The target is a GntR family transcriptional regulator from the Terrabacteria group.

Target sequence: MIQISYKDSRPIHEQVEDGIRRLVVSGALVPGEQLPSVRELASTLAINPNTIARAYRELEMQGYVCKVAGKGSFVSEGVPDDHQRITDLRSAFDEIATELLYLGIDLAALKKQLDKLACAMGGEGQND

Starting binder: DNEEDEEIIEALEMAFEKLVEALKKLRRKSKGSKEAKKLRRKLIILAIQLMVKMEQAMEESQQQ

Here is the predicted structure of the unmutated complex.
């Protein structure tokens, strides 16, 4: 039995959000692709459909998902417009990067690291 | 049993990575097929399930 402590702070709907977000970012789900229905996903995960519906609504508010009347939920076209999540991530990145620079990490090294991360996330890579 | 938990988490991560690659390949080869769309949907659901299980296992391992 997996032990769940009172320090486990992540609600289940956030875990579902992260899972879907990671699939979108990785390219496994592409813009315009249809997500599983709330009922189907809830049944498979054995969790409350309202929890899945909340996750889908949060992804919609964040710009990763859009609802099409009568057809369901789809991966949004274009760049997500969840300004709050991007803002929060940028702030954390700025704090970390600033401390690294203060500790003497070379600026060129940080740029090279970002290039490595961008290449790894592409996955589709040009072999030219 | 921390070693067993770490092995399980790593195996789940590898399975997730392989599932992501399979989804990409299936999309390209089976575009427009009704059967392929059904299979793809099942694999998407499985990938989400795997990610949720992996995150839960990682959180429990870190707390212990």

Every structure and every effect on binding described here is a computed prediction, not a measurement.

## Trial 1

The starting binder is our first reference. Its Glu55 forms a salt bridge with target Arg10 but lies near the negative target Asp18. What does changing glutamate 55 to glutamine do to the interaction?

Result: Nothing notable; the predicted interaction holds, and the reference stays. Gln55 rests against target Gln15, and binder Arg41 loses contact with target Glu40. Removing the charge may cancel an attraction and a repulsion together.

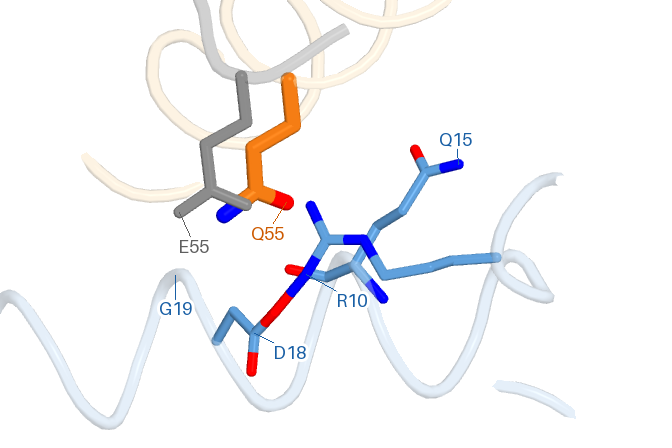
Glutamate 55 (gray) to glutamine (orange), with target Arg10, Gln15 and Asp18 (blue). In every panel, a dashed line is a polar contact in that particular model; the description keeps to bonds found in a majority of the models.

## Trial 2

Binder Lys18, on the first helix, has no steady target contact; Met54, on the second, grazes target Arg22. Does changing lysine 18 to alanine and methionine 54 to lysine leave binding unchanged?

Result: No, predicted binding goes up, and both changes are kept. Ala18 makes no steady contact, and Lys54 sits near the like-charged target Arg22. Binder Glu13 gains a salt bridge to that arginine, which may explain the improvement.

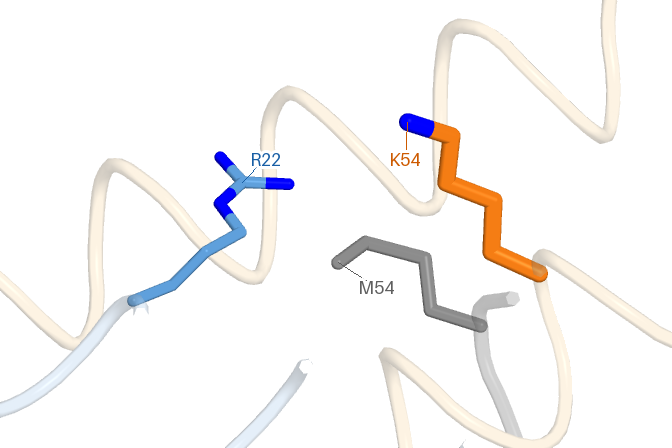
Methionine 54 to lysine, beside target Arg22.

## Trial 3

Binder Lys24 and Arg40 hydrogen-bond to the target backbone at Ser26 and Ala28, and Arg40 also pairs with target Glu33. Binder Arg27 touches target Val30, while Ile45 lies against target Pro36, Glu40, Leu41 and Thr44. Suppose we change lysine 24 to arginine, arginine 27 to proline, arginine 40 to tyrosine and isoleucine 45 to phenylalanine. What happens?

Result: Predicted binding weakens greatly, and the reference stays. The binder cannot be placed reliably. Proline may disrupt the first helix, and tyrosine cannot keep the salt bridge, but no single cause is isolated.

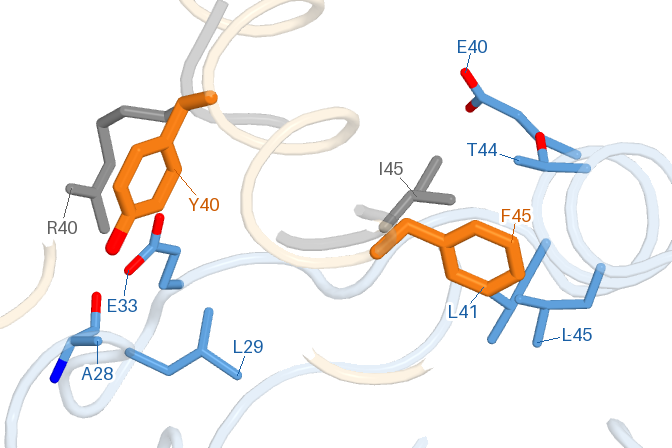
Isoleucine 45 to phenylalanine and arginine 40 to tyrosine, overlaid on the earlier pose near target Glu33 and Leu41.

## Trial 4

Binder Leu23 touches target Ala28, and binder Glu59 meets target Ser9 and the backbone of Arg10. After changing leucine 23 to lysine and glutamate 59 to serine, how does the binder compare?

Result: It is predicted to bind worse than the reference, which stays. Its placement is uncertain, but a charge at a nonpolar contact is a plausible cost.

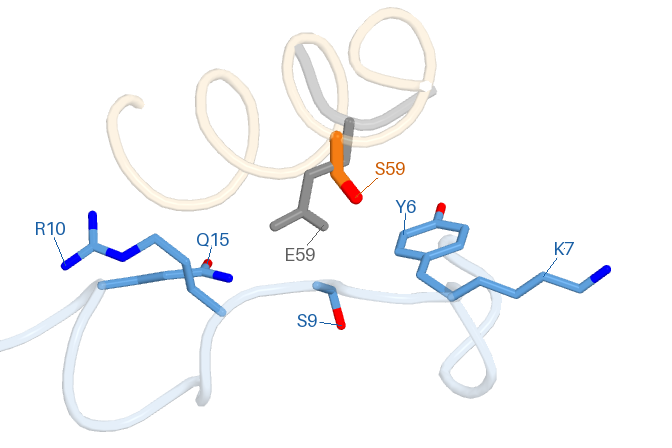
Glutamate 59 to serine, overlaid on the earlier pose near target Ser9 and Arg10.

## Trial 5

Binder Glu13 and Arg40 pair with target Arg22 and Glu33. Binder Ile44 covers target Leu29 and Pro36, and binder Gln49 touches target Leu45. Does changing glutamate 13 to isoleucine, arginine 40 to lysine, isoleucine 44 to proline and glutamine 49 to methionine make a better binder?

Result: No, a far worse one by prediction, so the changes are dropped. No dependable arrangement emerges. Isoleucine cannot form a salt bridge, and proline probably distorts the second helix.

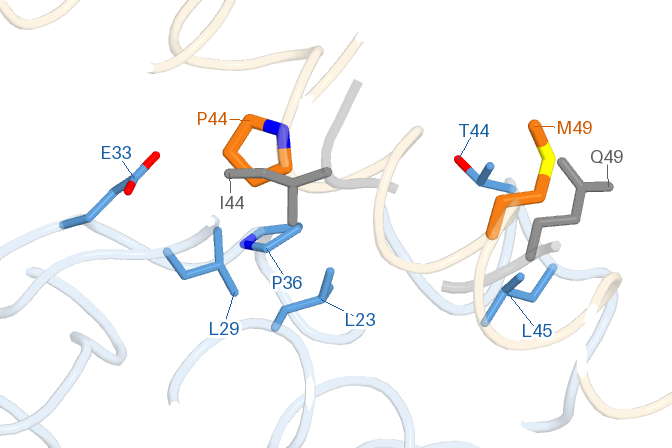
Isoleucine 44 to proline and glutamine 49 to methionine, with target Leu29, Pro36 and Leu45.

## Trial 6

Binder Glu17 only brushes target Arg22, and binder Lys53 has no steady partner. Does changing glutamate 17 to aspartate and lysine 53 to arginine improve binding?

Result: No, the prediction is roughly neutral, and the reference stays. Asp17 forms a salt bridge with target Arg22, while Arg53 remains free. Binder Val52 and Glu59 also reach target Val16 and Gln15, so added contacts need not bring a gain.

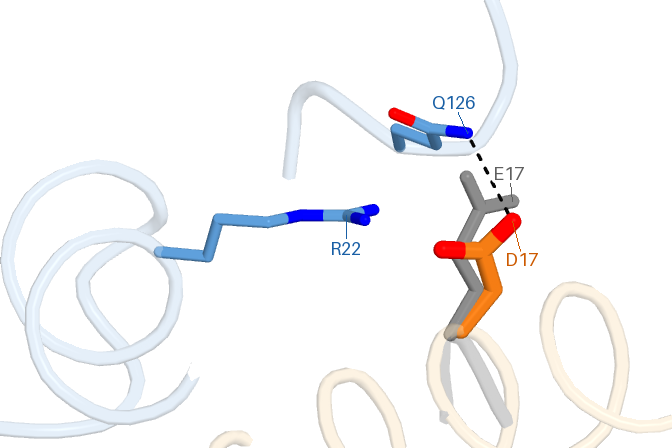
Glutamate 17 to aspartate near target Arg22, with the old binder overlaid on the new pose.

## Trial 7

Binder Met51 lies against target Gly19 and Arg22, and binder Glu59 meets target Ser9 and Arg10. What does changing methionine 51 to glutamate and glutamate 59 to glutamine do to the interaction?

Result: The predicted interaction holds, and neither change is kept. Glu51 pairs with target Arg10 and Arg22, and Gln59 hydrogen-bonds to target Ser9. However, the binder shifts and loses contacts, including its Glu13 salt bridge, perhaps offsetting the gains.

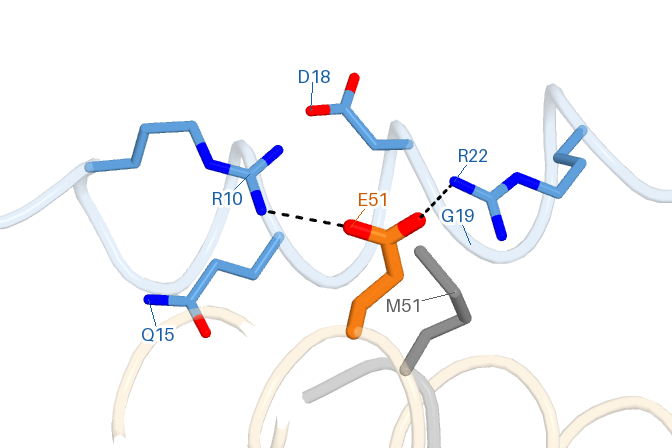
Methionine 51 to glutamate, with target Arg10, Asp18 and Arg22.

## Trial 8

Binder Gln49 rests on target Leu45. Does changing glutamine 49 to arginine leave binding unchanged?

Result: Yes, predicted binding is about the same, and the reference stays. Arg49 keeps that contact and hydrogen-bonds to the backbone of target Thr44, a bond that may be worth little more than one to water.

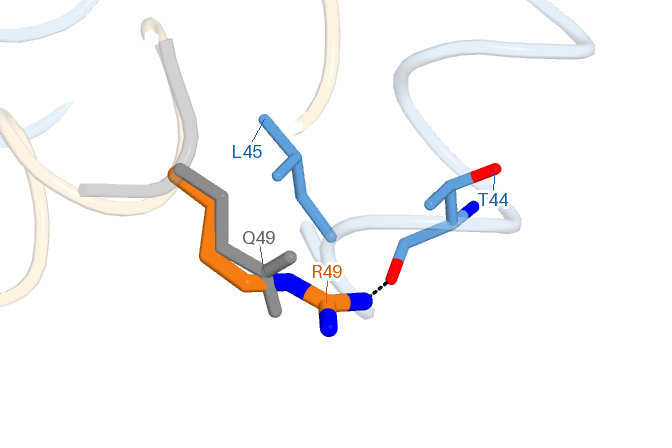
Glutamine 49 to arginine, with target Thr44 and Leu45.

## Trial 9

In the current reference, Glu55 pairs with target Arg10 and sits by target Gln15 and Asp18. Suppose we again change glutamate 55 to glutamine. What happens to binding?

Result: It is predicted to improve, and this becomes the reference. Gln55 keeps the Gln15 contact while shedding both the salt bridge and the repulsion. The change was neutral before Ala18 and Lys54 entered the binder, so context seems to matter, though the contacts do not show why.

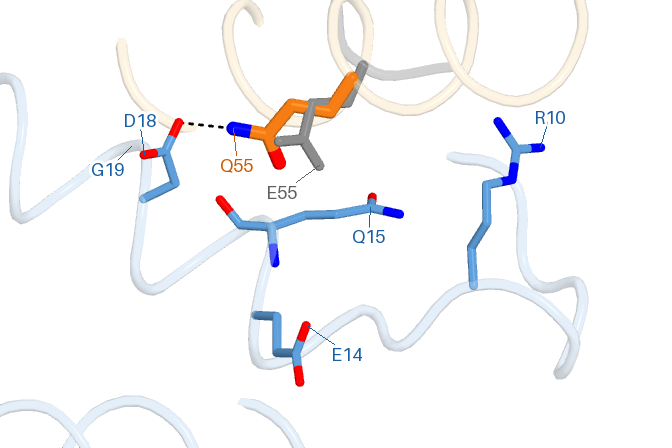
Glutamate 55 to glutamine, with target Arg10, Gln15 and Asp18.

## Trial 10

Binder Val20 touches target Ser26 and Ala28, and Met51 touches target Gly19 and Arg22. The binder's loop residue Ser33 has no steady partner, and its Gln63 grazes target Ser9. After changing valine 20 to isoleucine, serine 33 to asparagine, methionine 51 to glutamate and glutamine 63 to asparagine, how does it compare?

Result: It is predicted to bind better than the reference and replaces it. Ile20 keeps the same partners, and neither asparagine engages the target. Glu51 pairs with target Arg22 despite nearby Asp18. That bridge may help, but Glu51 brought no net gain in trial 7 and is not isolated here.

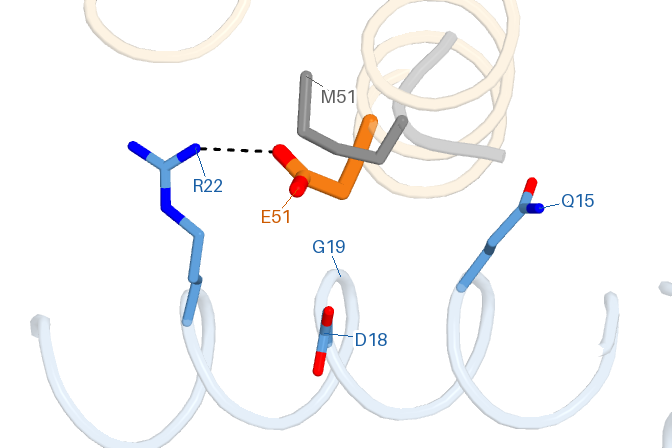
Methionine 51 to glutamate, with target Asp18, Gly19 and Arg22.

## Trial 11

Binder Gln49 touches target Leu45, Val52 touches target Gln15 and Val16, Gln55 now hydrogen-bonds to target Arg10 and Asp18, and Asn63 is free. Does changing glutamine 49 to phenylalanine, valine 52 to serine, glutamine 55 to histidine and asparagine 63 to histidine make a better binder?

Result: No, it is predicted to be worse and is set aside. Phe49 and His55 largely preserve their contacts, and His63 stays free. Ser52 hydrogen-bonds to target Gln15 but leaves Val16, so lost nonpolar packing may be responsible.

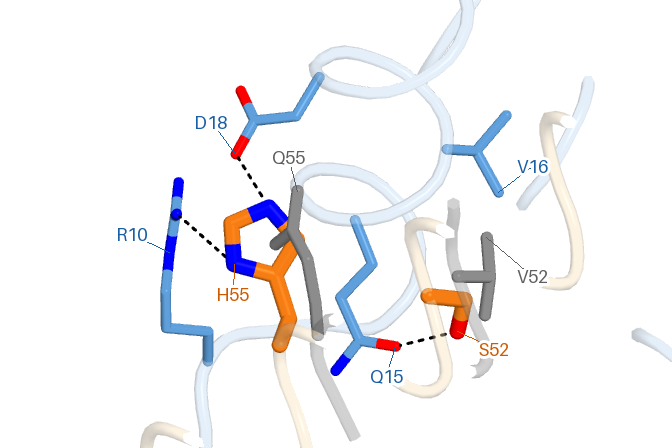
Glutamine 55 to histidine and valine 52 to serine, with target Arg10, Gln15, Val16 and Asp18.

## Trial 12

Binder Glu17 and Leu19 lack steady target contacts; Gln49 touches target Leu45, and Glu59 meets target Ser9 and Arg10. Does changing glutamate 17 to glutamine, leucine 19 to alanine, glutamine 49 to arginine and glutamate 59 to glutamine improve binding?

Result: Yes, by prediction, and all four carry forward. Gln17 brushes target Arg22, Ala19 stays free, Arg49 bonds to the backbone of target Thr44, and Gln59 retains only target Ser9. Arg49 alone was neutral earlier, and the contacts offer no clear explanation.

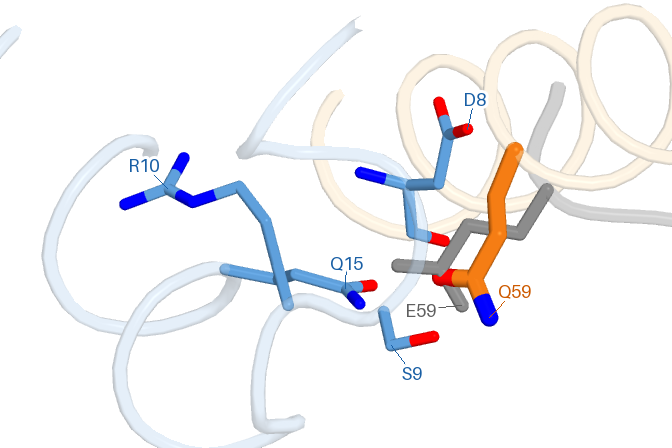
Glutamate 59 to glutamine, with target Ser9 and Arg10.

## Trial 13

Binder Glu13 forms a salt bridge with target Arg22. What does changing glutamate 13 to isoleucine do to the interaction?

Result: It greatly loosens the predicted interaction, so Glu13 stays. Ile13 finds no steady partner. Because this change comes alone, it strongly suggests that the charge pair matters, and it may account for part of the loss in trial 5.

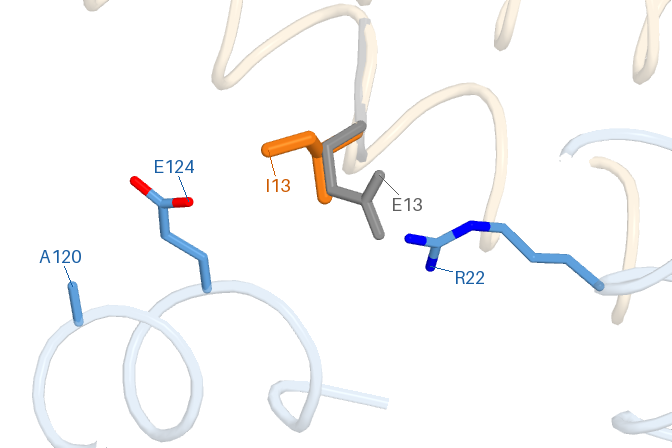
Glutamate 13 to isoleucine, near target Arg22.

## Trial 14

Binder Ile20 lies against target Ser26 and Ala28. Does changing isoleucine 20 to glutamate leave binding unchanged?

Result: Yes, predicted binding is essentially unchanged, and Ile20 stays. Glu20 touches target Leu23 and hydrogen-bonds to target Ser26, while binder Lys24 loses its bond to that serine's backbone. One bond may simply replace another.

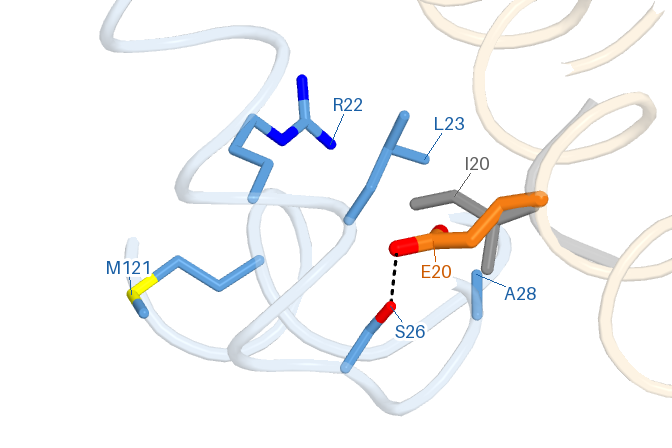
Isoleucine 20 to glutamate, with target Leu23, Ser26 and Ala28.

## Trial 15

Binder Ala47 sits against target Leu23, and binder Ile48 against target Ile20 and Leu41. Suppose we change alanine 47 to arginine and isoleucine 48 to threonine. What happens to binding?

Result: It is expected to weaken sharply, and the reference stays. No trustworthy placement is found. This hydrophobic patch probably accommodates neither a bulky charge nor a smaller polar side chain well, though their effects cannot be separated.

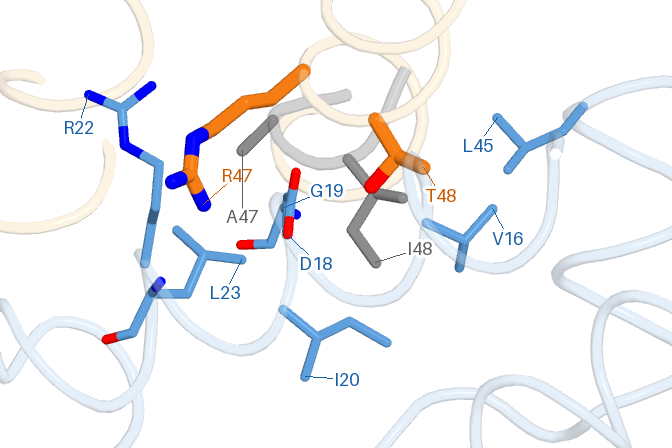
Alanine 47 to arginine and isoleucine 48 to threonine, overlaid on the earlier pose near target Ile20 and Leu23.

## Trial 16

Binder Phe16 touches target Arg22 and Leu23, and Arg27 meets target Gly27 and Val30. Binder Arg41 pairs with target Glu40, and Ile44 covers target Leu29 and Pro36. After changing phenylalanine 16 to glutamate, arginine 27 to lysine, arginine 41 to leucine and isoleucine 44 to glutamate, how does the binder compare?

Result: It is predicted to bind far worse than the reference and is discarded. Its position on the target is unresolved. Likely costs include charges at nonpolar contacts and a lost salt bridge.

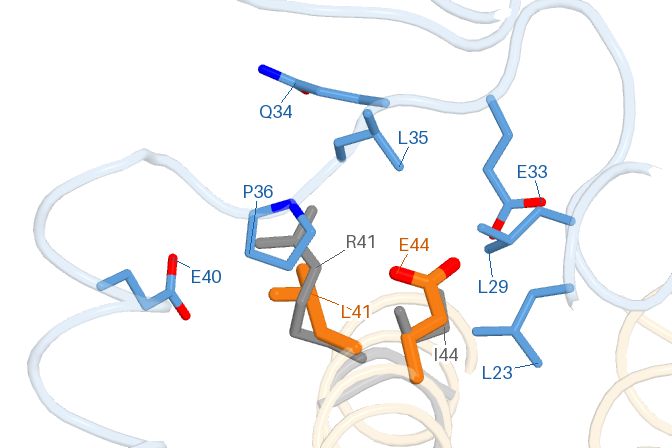
Isoleucine 44 to glutamate and arginine 41 to leucine, with target Leu29, Pro36 and Glu40.

## Trial 17

Binder Leu23 touches target Ala28, while binder Ser30 has no steady partner. Does changing leucine 23 to isoleucine and serine 30 to alanine make a better binder?

Result: Yes, it is predicted to, and both changes are kept. Ile23 still touches target Ala28, and Ala30 stays free. Binder Lys24 and Arg27 now also reach Ala28, and binder Ile48 replaces Phe16 against target Leu23, while binder Arg41 leaves target Pro36. Repacking or alanine's preference for helices could explain the gain.

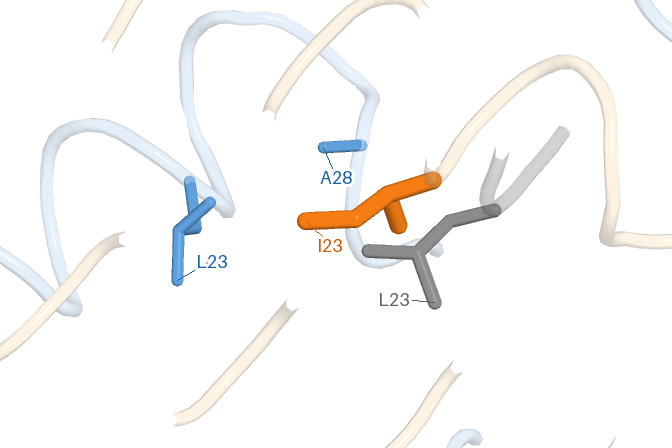
Binder leucine 23 to isoleucine, with target Leu23 and Ala28.

## What the predictions favor

The design from trial 17 is the best overall, with far better predicted binding than the start.

Final binder: DNEEDEEIIEALEMAFQAAIEAIKKLRRKAKGNKEAKKLRRKLIILAIRLEVKKQQAMQESQNQ

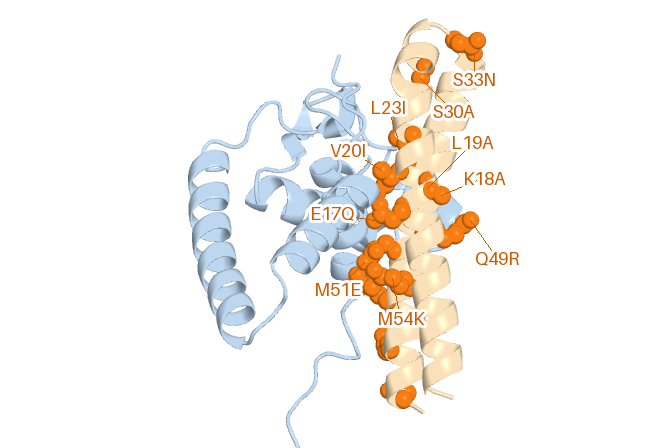
The final complex, with the target pale blue, the binder pale orange and side chains that differ from the start as orange spheres.

The predictions favor a nonpolar face on the binder's second helix: Ile44, Ile45, a small Ala47, Ile48 and Val52, covering target Val16, Ile20, Leu23, Leu29, Pro36 and Leu41. On the first helix, Phe16 rests on target Arg22, and Ile20 and Ile23 on target Ala28, although position 20 also tolerates glutamate.

Around this face, they favor matched charges. The clearest case is binder Glu13 with target Arg22, which binder Glu51 also engages. Binder Arg40 and Arg41 pair with target Glu33 and Glu40, while binder Lys24 and Arg27 bond to the target backbone from Ser26 to Ala28. At binder position 55, between opposite target charges, neutral glutamine does as well as glutamate or better.

The predictions argue against losing the acid at binder position 13. Less certainly, since these changes came in groups, they also argue against prolines within the helices and charged or polar replacements at binder positions 16, 23, 44, 47, 48 and 52.